The surface this nanobody covered on its target, a bacterial pyridoxamine 5'-phosphate oxidase N-terminal domain-containing protein, had three parts: a largely helical hydrophobic patch, a stretch of strands presenting a methionine and a histidine, and a polar edge with a lysine beside an aspartate. All structures and outcomes here were computed, and none came from an assay.

Target sequence: MTRDQVLEFVKAHPASFMATVDGGEPRVRAMHTALIEPVGLTFCTGVNKDVHRQLVANPSVELAYWDPKTGVQVRVRGEMEHLDDLDLKKRIVNDVFTFLQPVVEQFGYDVLSLFRLAKGTSIVWRAAQGAAPMEVAEF

Starting nanobody: EVQLVESGGGLVQPGGSLRLSCVGSGRTFFSDPTGWYRQAPGQEPEFLARIEFFGFKDYADSVKGRFTISRDLAKSTVYLQMDYLKPEDTAVYYCNAQGDDGTKTAWGQGTQVTVSS

Numbering is sequential along each chain, with no antibody scheme applied. At the start, CDR1 spanned the hydrophobic patch and the polar edge, CDR2 lay across the strands, and CDR3 met target Lys49 and Asp50. Each step mutated the template, meaning the best design up to that point, and only improvements were carried forward.

Step 1 introduced S31Y/D100E, and predicted affinity fell. Binder Ser31 in CDR1 had hydrogen-bonded to target Asn48, while Asp100 in CDR3 had formed a salt bridge with target Lys49 and bonded to the backbone of target Asp50. The larger replacements may have disturbed this polar network, but the variant could not be placed reliably, and neither mutation could be singled out.

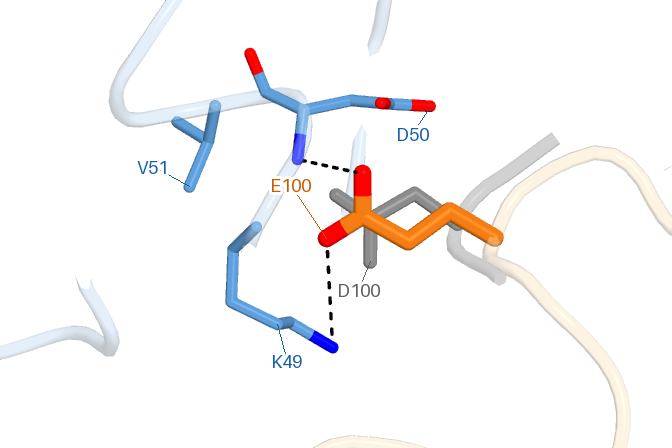
D100E near target Lys49 and Asp50, with the old side chain in gray, the new one in orange and target residues in blue. Dashes in these pictures mark polar contacts in a single prediction; the discussion ignores those that don't recur across predictions.

With F54Y/T103S in step 2, the modelled interface improved greatly, and both mutations entered the template. In CDR2, Tyr54 kept the phenylalanine's contacts with target Met31, His32 and Phe97 and added a hydrogen bond to the His32 backbone. CDR3 position 103 made no lasting contact as either threonine or serine. The added hydroxyl on the ring was therefore the likelier cause, although it was not tested alone.

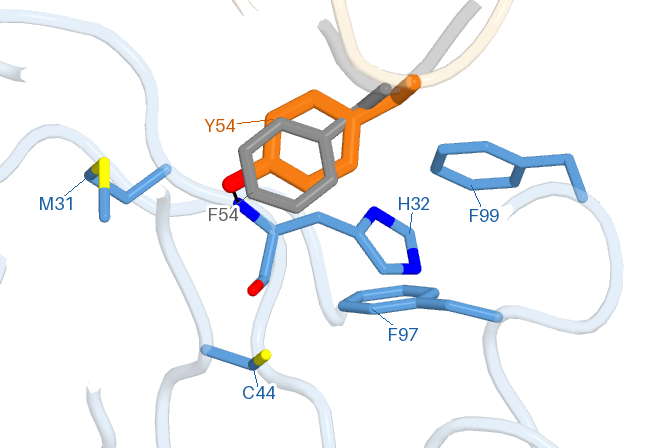
F54Y among target Met31, His32, Cys44 and Phe97.

Step 3, G99D, was superior by the score and became the template. The CDR3 glycine had made no steady contact, whereas aspartate formed a salt bridge with target Lys49 and a hydrogen bond to the backbone of target Asp50. These gains apparently outweighed the repulsion from Asp50's own charge. The loop's other contacts shifted too, with binder Asp100 resting against target Arg29 and binder Asp101 forming a salt bridge to it.

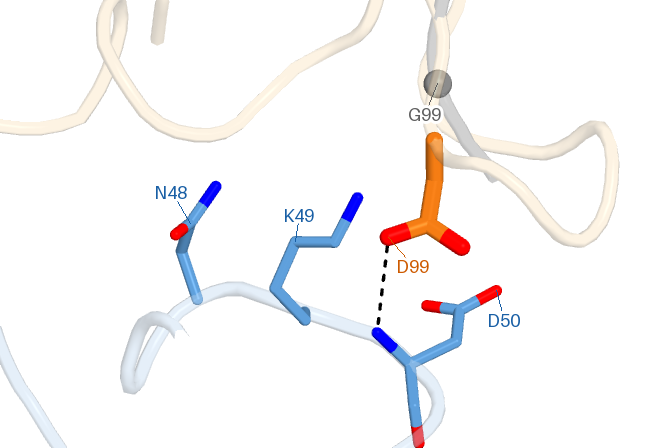
G99D beside target Asn48, Lys49 and Asp50.

Step 4 tried Y54I, and predicted affinity fell sharply. Isoleucine touched target His32, Phe97 and Phe99, but lost target Met31 and the backbone hydrogen bond. Hydrophobicity alone seemed insufficient at a site that suited a flat ring with a polar tip.

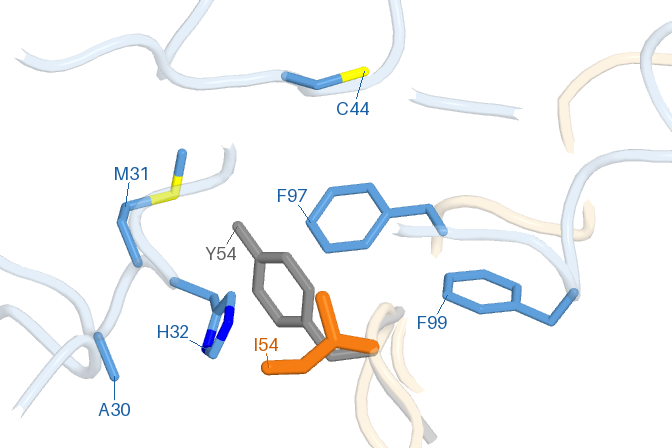
Y54I with target Met31, His32, Phe97 and Phe99.

After G55Q in step 5, the modelled interface deteriorated. The glutamine gave this CDR2 position a new contact with target Phe99, while binder Phe53 lost its own contact there and binder Tyr54 switched its hydrogen bond from the target's His32 backbone to that of Cys44. Glycine may have allowed a loop shape that glutamine found harder to adopt.

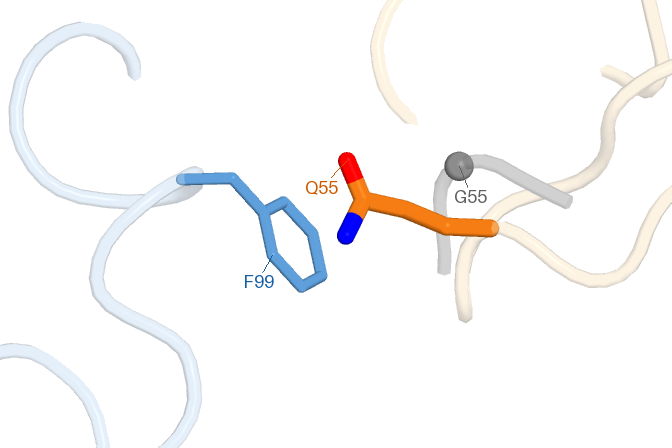
G55Q next to target Phe99.

Step 6 combined T28F/S31F in CDR1, giving what was expected to be a weaker binder. Phe28 extended from target Asn48 to Val47 and Val111, and Phe31 reached target Gly46, Val111 and Leu112 at the cost of the serine's hydrogen bond to Asn48. Meanwhile binder Phe30 lost its hold on target Leu100, Val103 and Val111. The new rings may have displaced one that was already well seated.

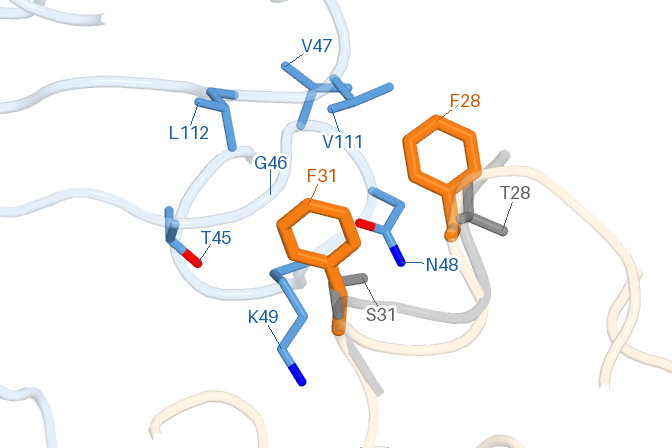
T28F/S31F with target Gly46, Val47, Asn48, Val111 and Leu112.

In step 7, D32L, predicted affinity rose, and the leucine joined the template. This CDR1 position only grazed the target, at Asn48 and Lys49 before and Asn48 afterwards, so its own contacts did not explain the gain. Elsewhere, binder Phe56 met target His32, framework Arg71 met target Phe99, and binder Tyr54 moved its hydrogen bond to the backbone of target Cys44. Removing a charge with no firm partner may have made the region easier to bury.

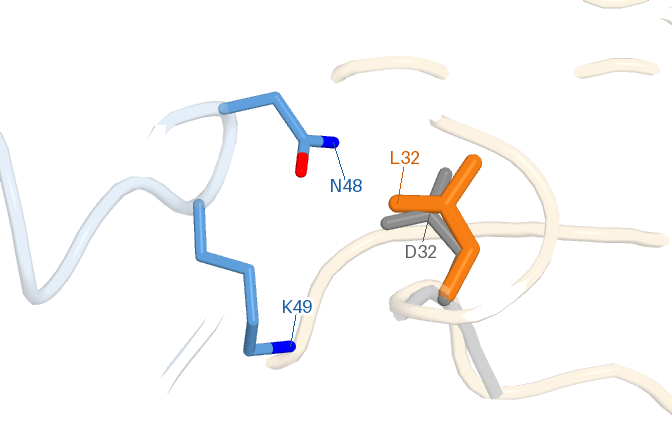
D32L near target Asn48 and Lys49.

F30L, in step 8, was inferior by the score. In CDR1, Phe30 had nestled against target Leu100, Val103, Val111 and Leu112, whereas leucine reached only Val103 and Phe107. Binder Ser31 also lost its hydrogen bond to target Asn48. The smaller side chain probably filled the hydrophobic patch less completely.

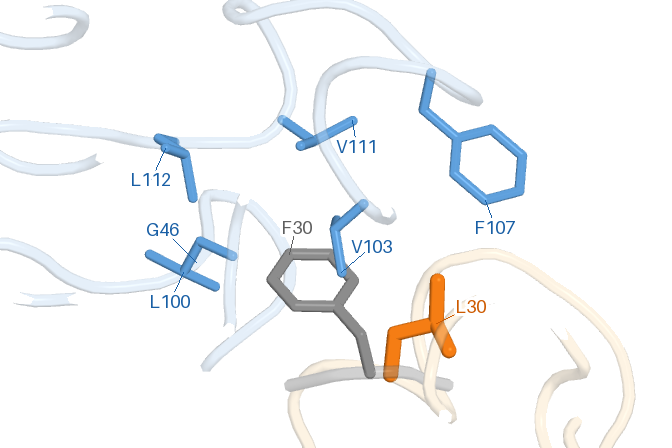
F30L among target Leu100, Val103, Phe107, Val111 and Leu112.

Step 9 made T28Y and left predicted affinity essentially unchanged, so the template kept threonine. Tyrosine retained the contact with target Asn48 and added Val47 and Val111, while framework Ala74 lost a backbone hydrogen bond to target Gln106. Covering more surface here brought no net benefit.

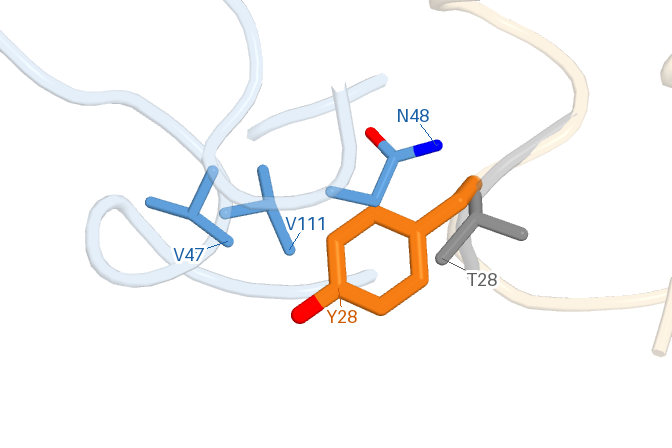
T28Y beside target Val47, Asn48 and Val111.

With D99R in step 10, the modelled interface deteriorated severely. Arginine formed a salt bridge with target Asp50, replacing a like-charge encounter, but gave up both the bridge to target Lys49 and the bond to the Asp50 backbone. That pair of interactions appeared to matter much more than complementing the target's acid.

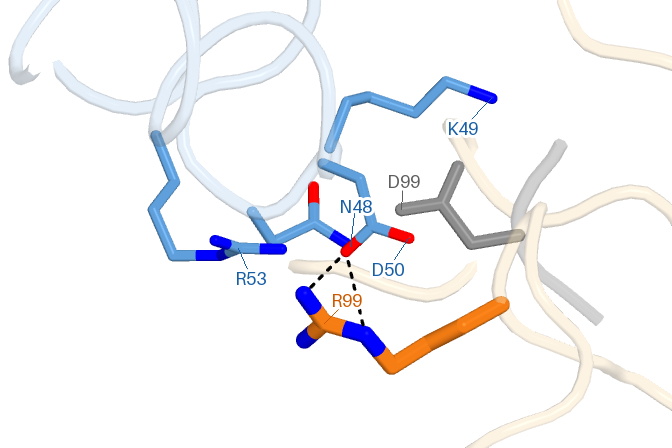
D99R with target Lys49, Asp50 and Arg53.

Step 11, F53L, came out about level by the score and was not kept. This CDR2 residue still lay against target Thr45 but no longer reached Leu100, and binder Phe56 shifted from target His32 to Ala15 and Ala30. Unlike binder position 30, this site seemed to tolerate a smaller hydrophobic residue.

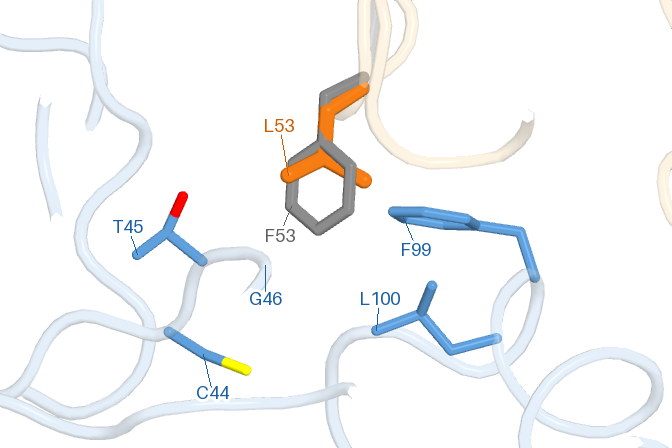
F53L near target Thr45, Phe99 and Leu100.

Step 12 paired F30N/S103F, and the result was expected to be a much weaker binder. In the template, Phe30 sat on the hydrophobic patch and Ser103 had by then acquired a hydrogen bond to target Asp50. No dependable binding geometry emerged for the variant. Putting a polar group on a greasy surface, or a bulky ring beside a charge, could each have been responsible.

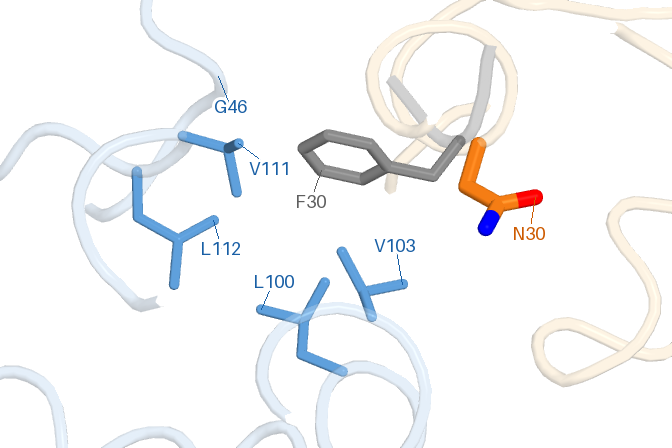
F30N laid onto the template's pose, with target Leu100, Val103, Val111 and Leu112.

D99S followed in step 13, and predicted affinity fell steeply. Serine merely brushed target Asp50, with neither the backbone hydrogen bond nor the salt bridge to target Lys49. Taken with glycine and arginine, this suggested that binder position 99 needed the carboxylate, and that small size or polarity could not substitute.

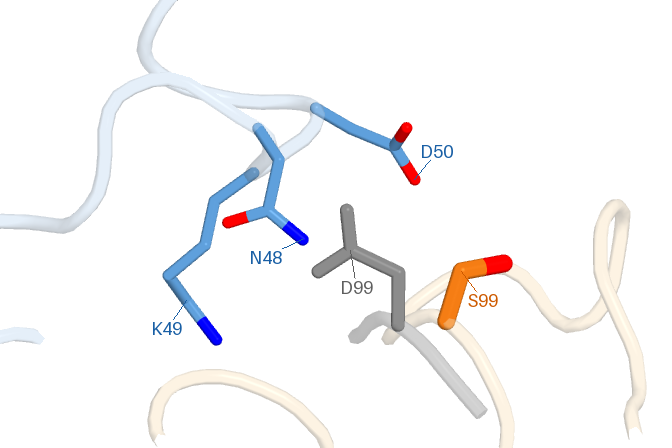
D99S beside target Asn48, Lys49 and Asp50.

Step 14 introduced F56Y in CDR2, and the modelled interface held about steady, leaving the template as it was. Tyrosine kept the contact with target His32, hydrogen-bonded to it and reached target Ala15 and Ala30, while binder Ala74 lost its bond to target Gln106. The new bond may only have offset that loss and the cost of taking a hydroxyl out of water.

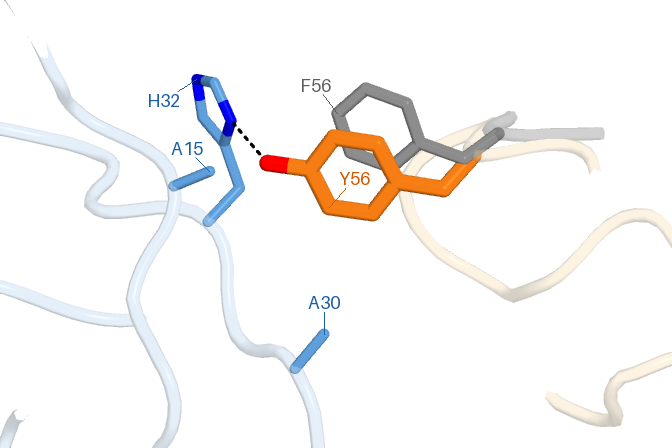
F56Y with target Ala15, Ala30 and His32.

The charge reversal K104E in step 15 was inferior by the score. The CDR3 lysine had formed a salt bridge with target Asp50 and a hydrogen bond to the backbone of target Asn48. Glutamate made neither and only skimmed Asn48, consistent with a preference for a positive hydrogen-bond donor here.

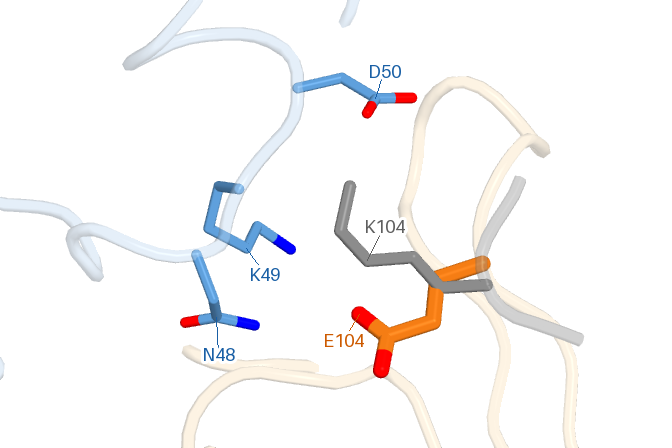
K104E near target Asn48, Lys49 and Asp50.

Under R27V/Y54T in step 16, the modelled interface deteriorated greatly. In CDR1, Val27 kept the arginine's contact with target Phe107 and added Val111. Binder Thr54 retained only target Phe97, losing Met31, His32 and the bond to the Cys44 backbone. Given the result with isoleucine, losing the tyrosine was probably the larger cost, though a contribution from R27V could not be excluded.

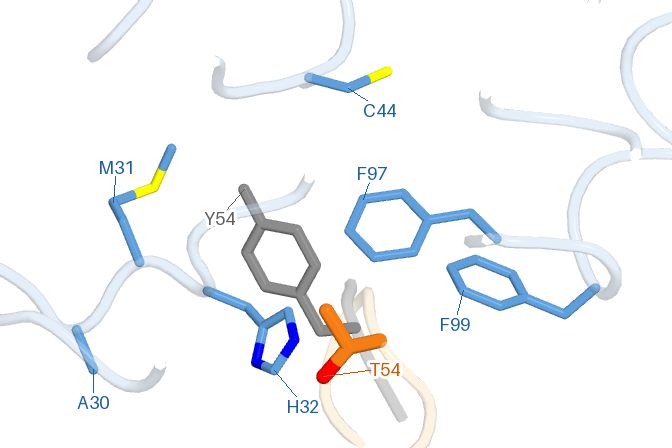
Y54T among target Met31, His32, Cys44 and Phe97.

Step 17 tested P33Y in CDR1, and predicted affinity fell. Both residues made only glancing contact with target Lys49, so the direct contacts offered no explanation. Binder Arg71 left target Phe99 and binder Tyr54 bonded to the backbone of target His32 instead of Cys44, so proline may have helped position the neighbouring loops.

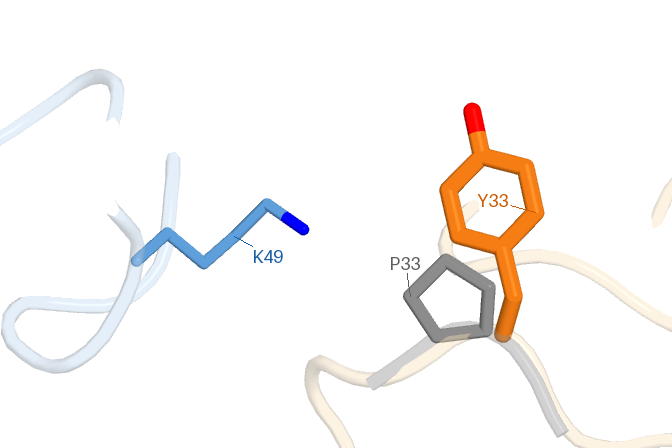
P33Y next to target Lys49.

The best design overall was the template from step 7, carrying D32L/F54Y/G99D/T103S. It was expected to be a much stronger binder than the starting nanobody, and its interface was modelled with confidence.

Final nanobody: EVQLVESGGGLVQPGGSLRLSCVGSGRTFFSLPTGWYRQAPGQEPEFLARIEFYGFKDYADSVKGRFTISRDLAKSTVYLQMDYLKPEDTAVYYCNAQDDDGSKTAWGQGTQVTVSS

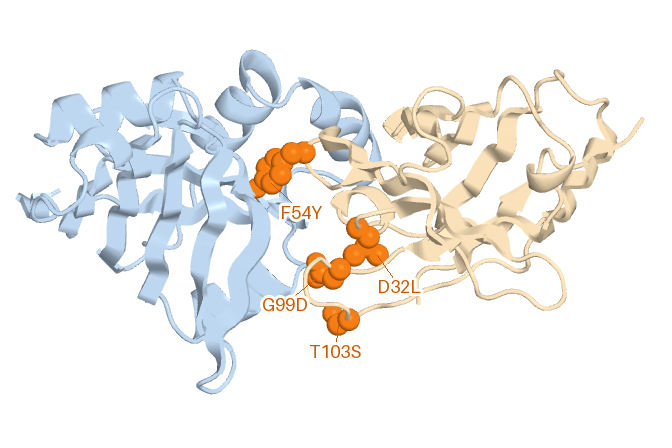
The whole final complex, with the target in pale blue, the binder in pale orange and the side chains of D32L/F54Y/G99D/T103S as orange spheres.

Against this target, the predictions favored two aromatic anchors and a precisely charged CDR3. Binder Phe30 covered the hydrophobic patch of target Leu100, Val103, Val111 and Leu112, while binder Tyr54 lay against target Met31, His32 and Phe97 and bonded to nearby backbone. At the polar edge, they favored aspartate at binder position 99 for target Lys49 and lysine at binder position 104 for target Asp50, with binder Ser31, Asp100 and Asp101 adding further polar contacts.

Around those anchors, the predictions preferred leucine to aspartate at binder position 32 and favored keeping Pro33 and Gly55. Binder positions 28, 53 and 56 accepted tyrosine, leucine and tyrosine respectively, without gain. The changes to avoid were shrinking either aromatic anchor, removing the acid at 99, reversing the charge at 104, and crowding CDR1 with several new rings at once.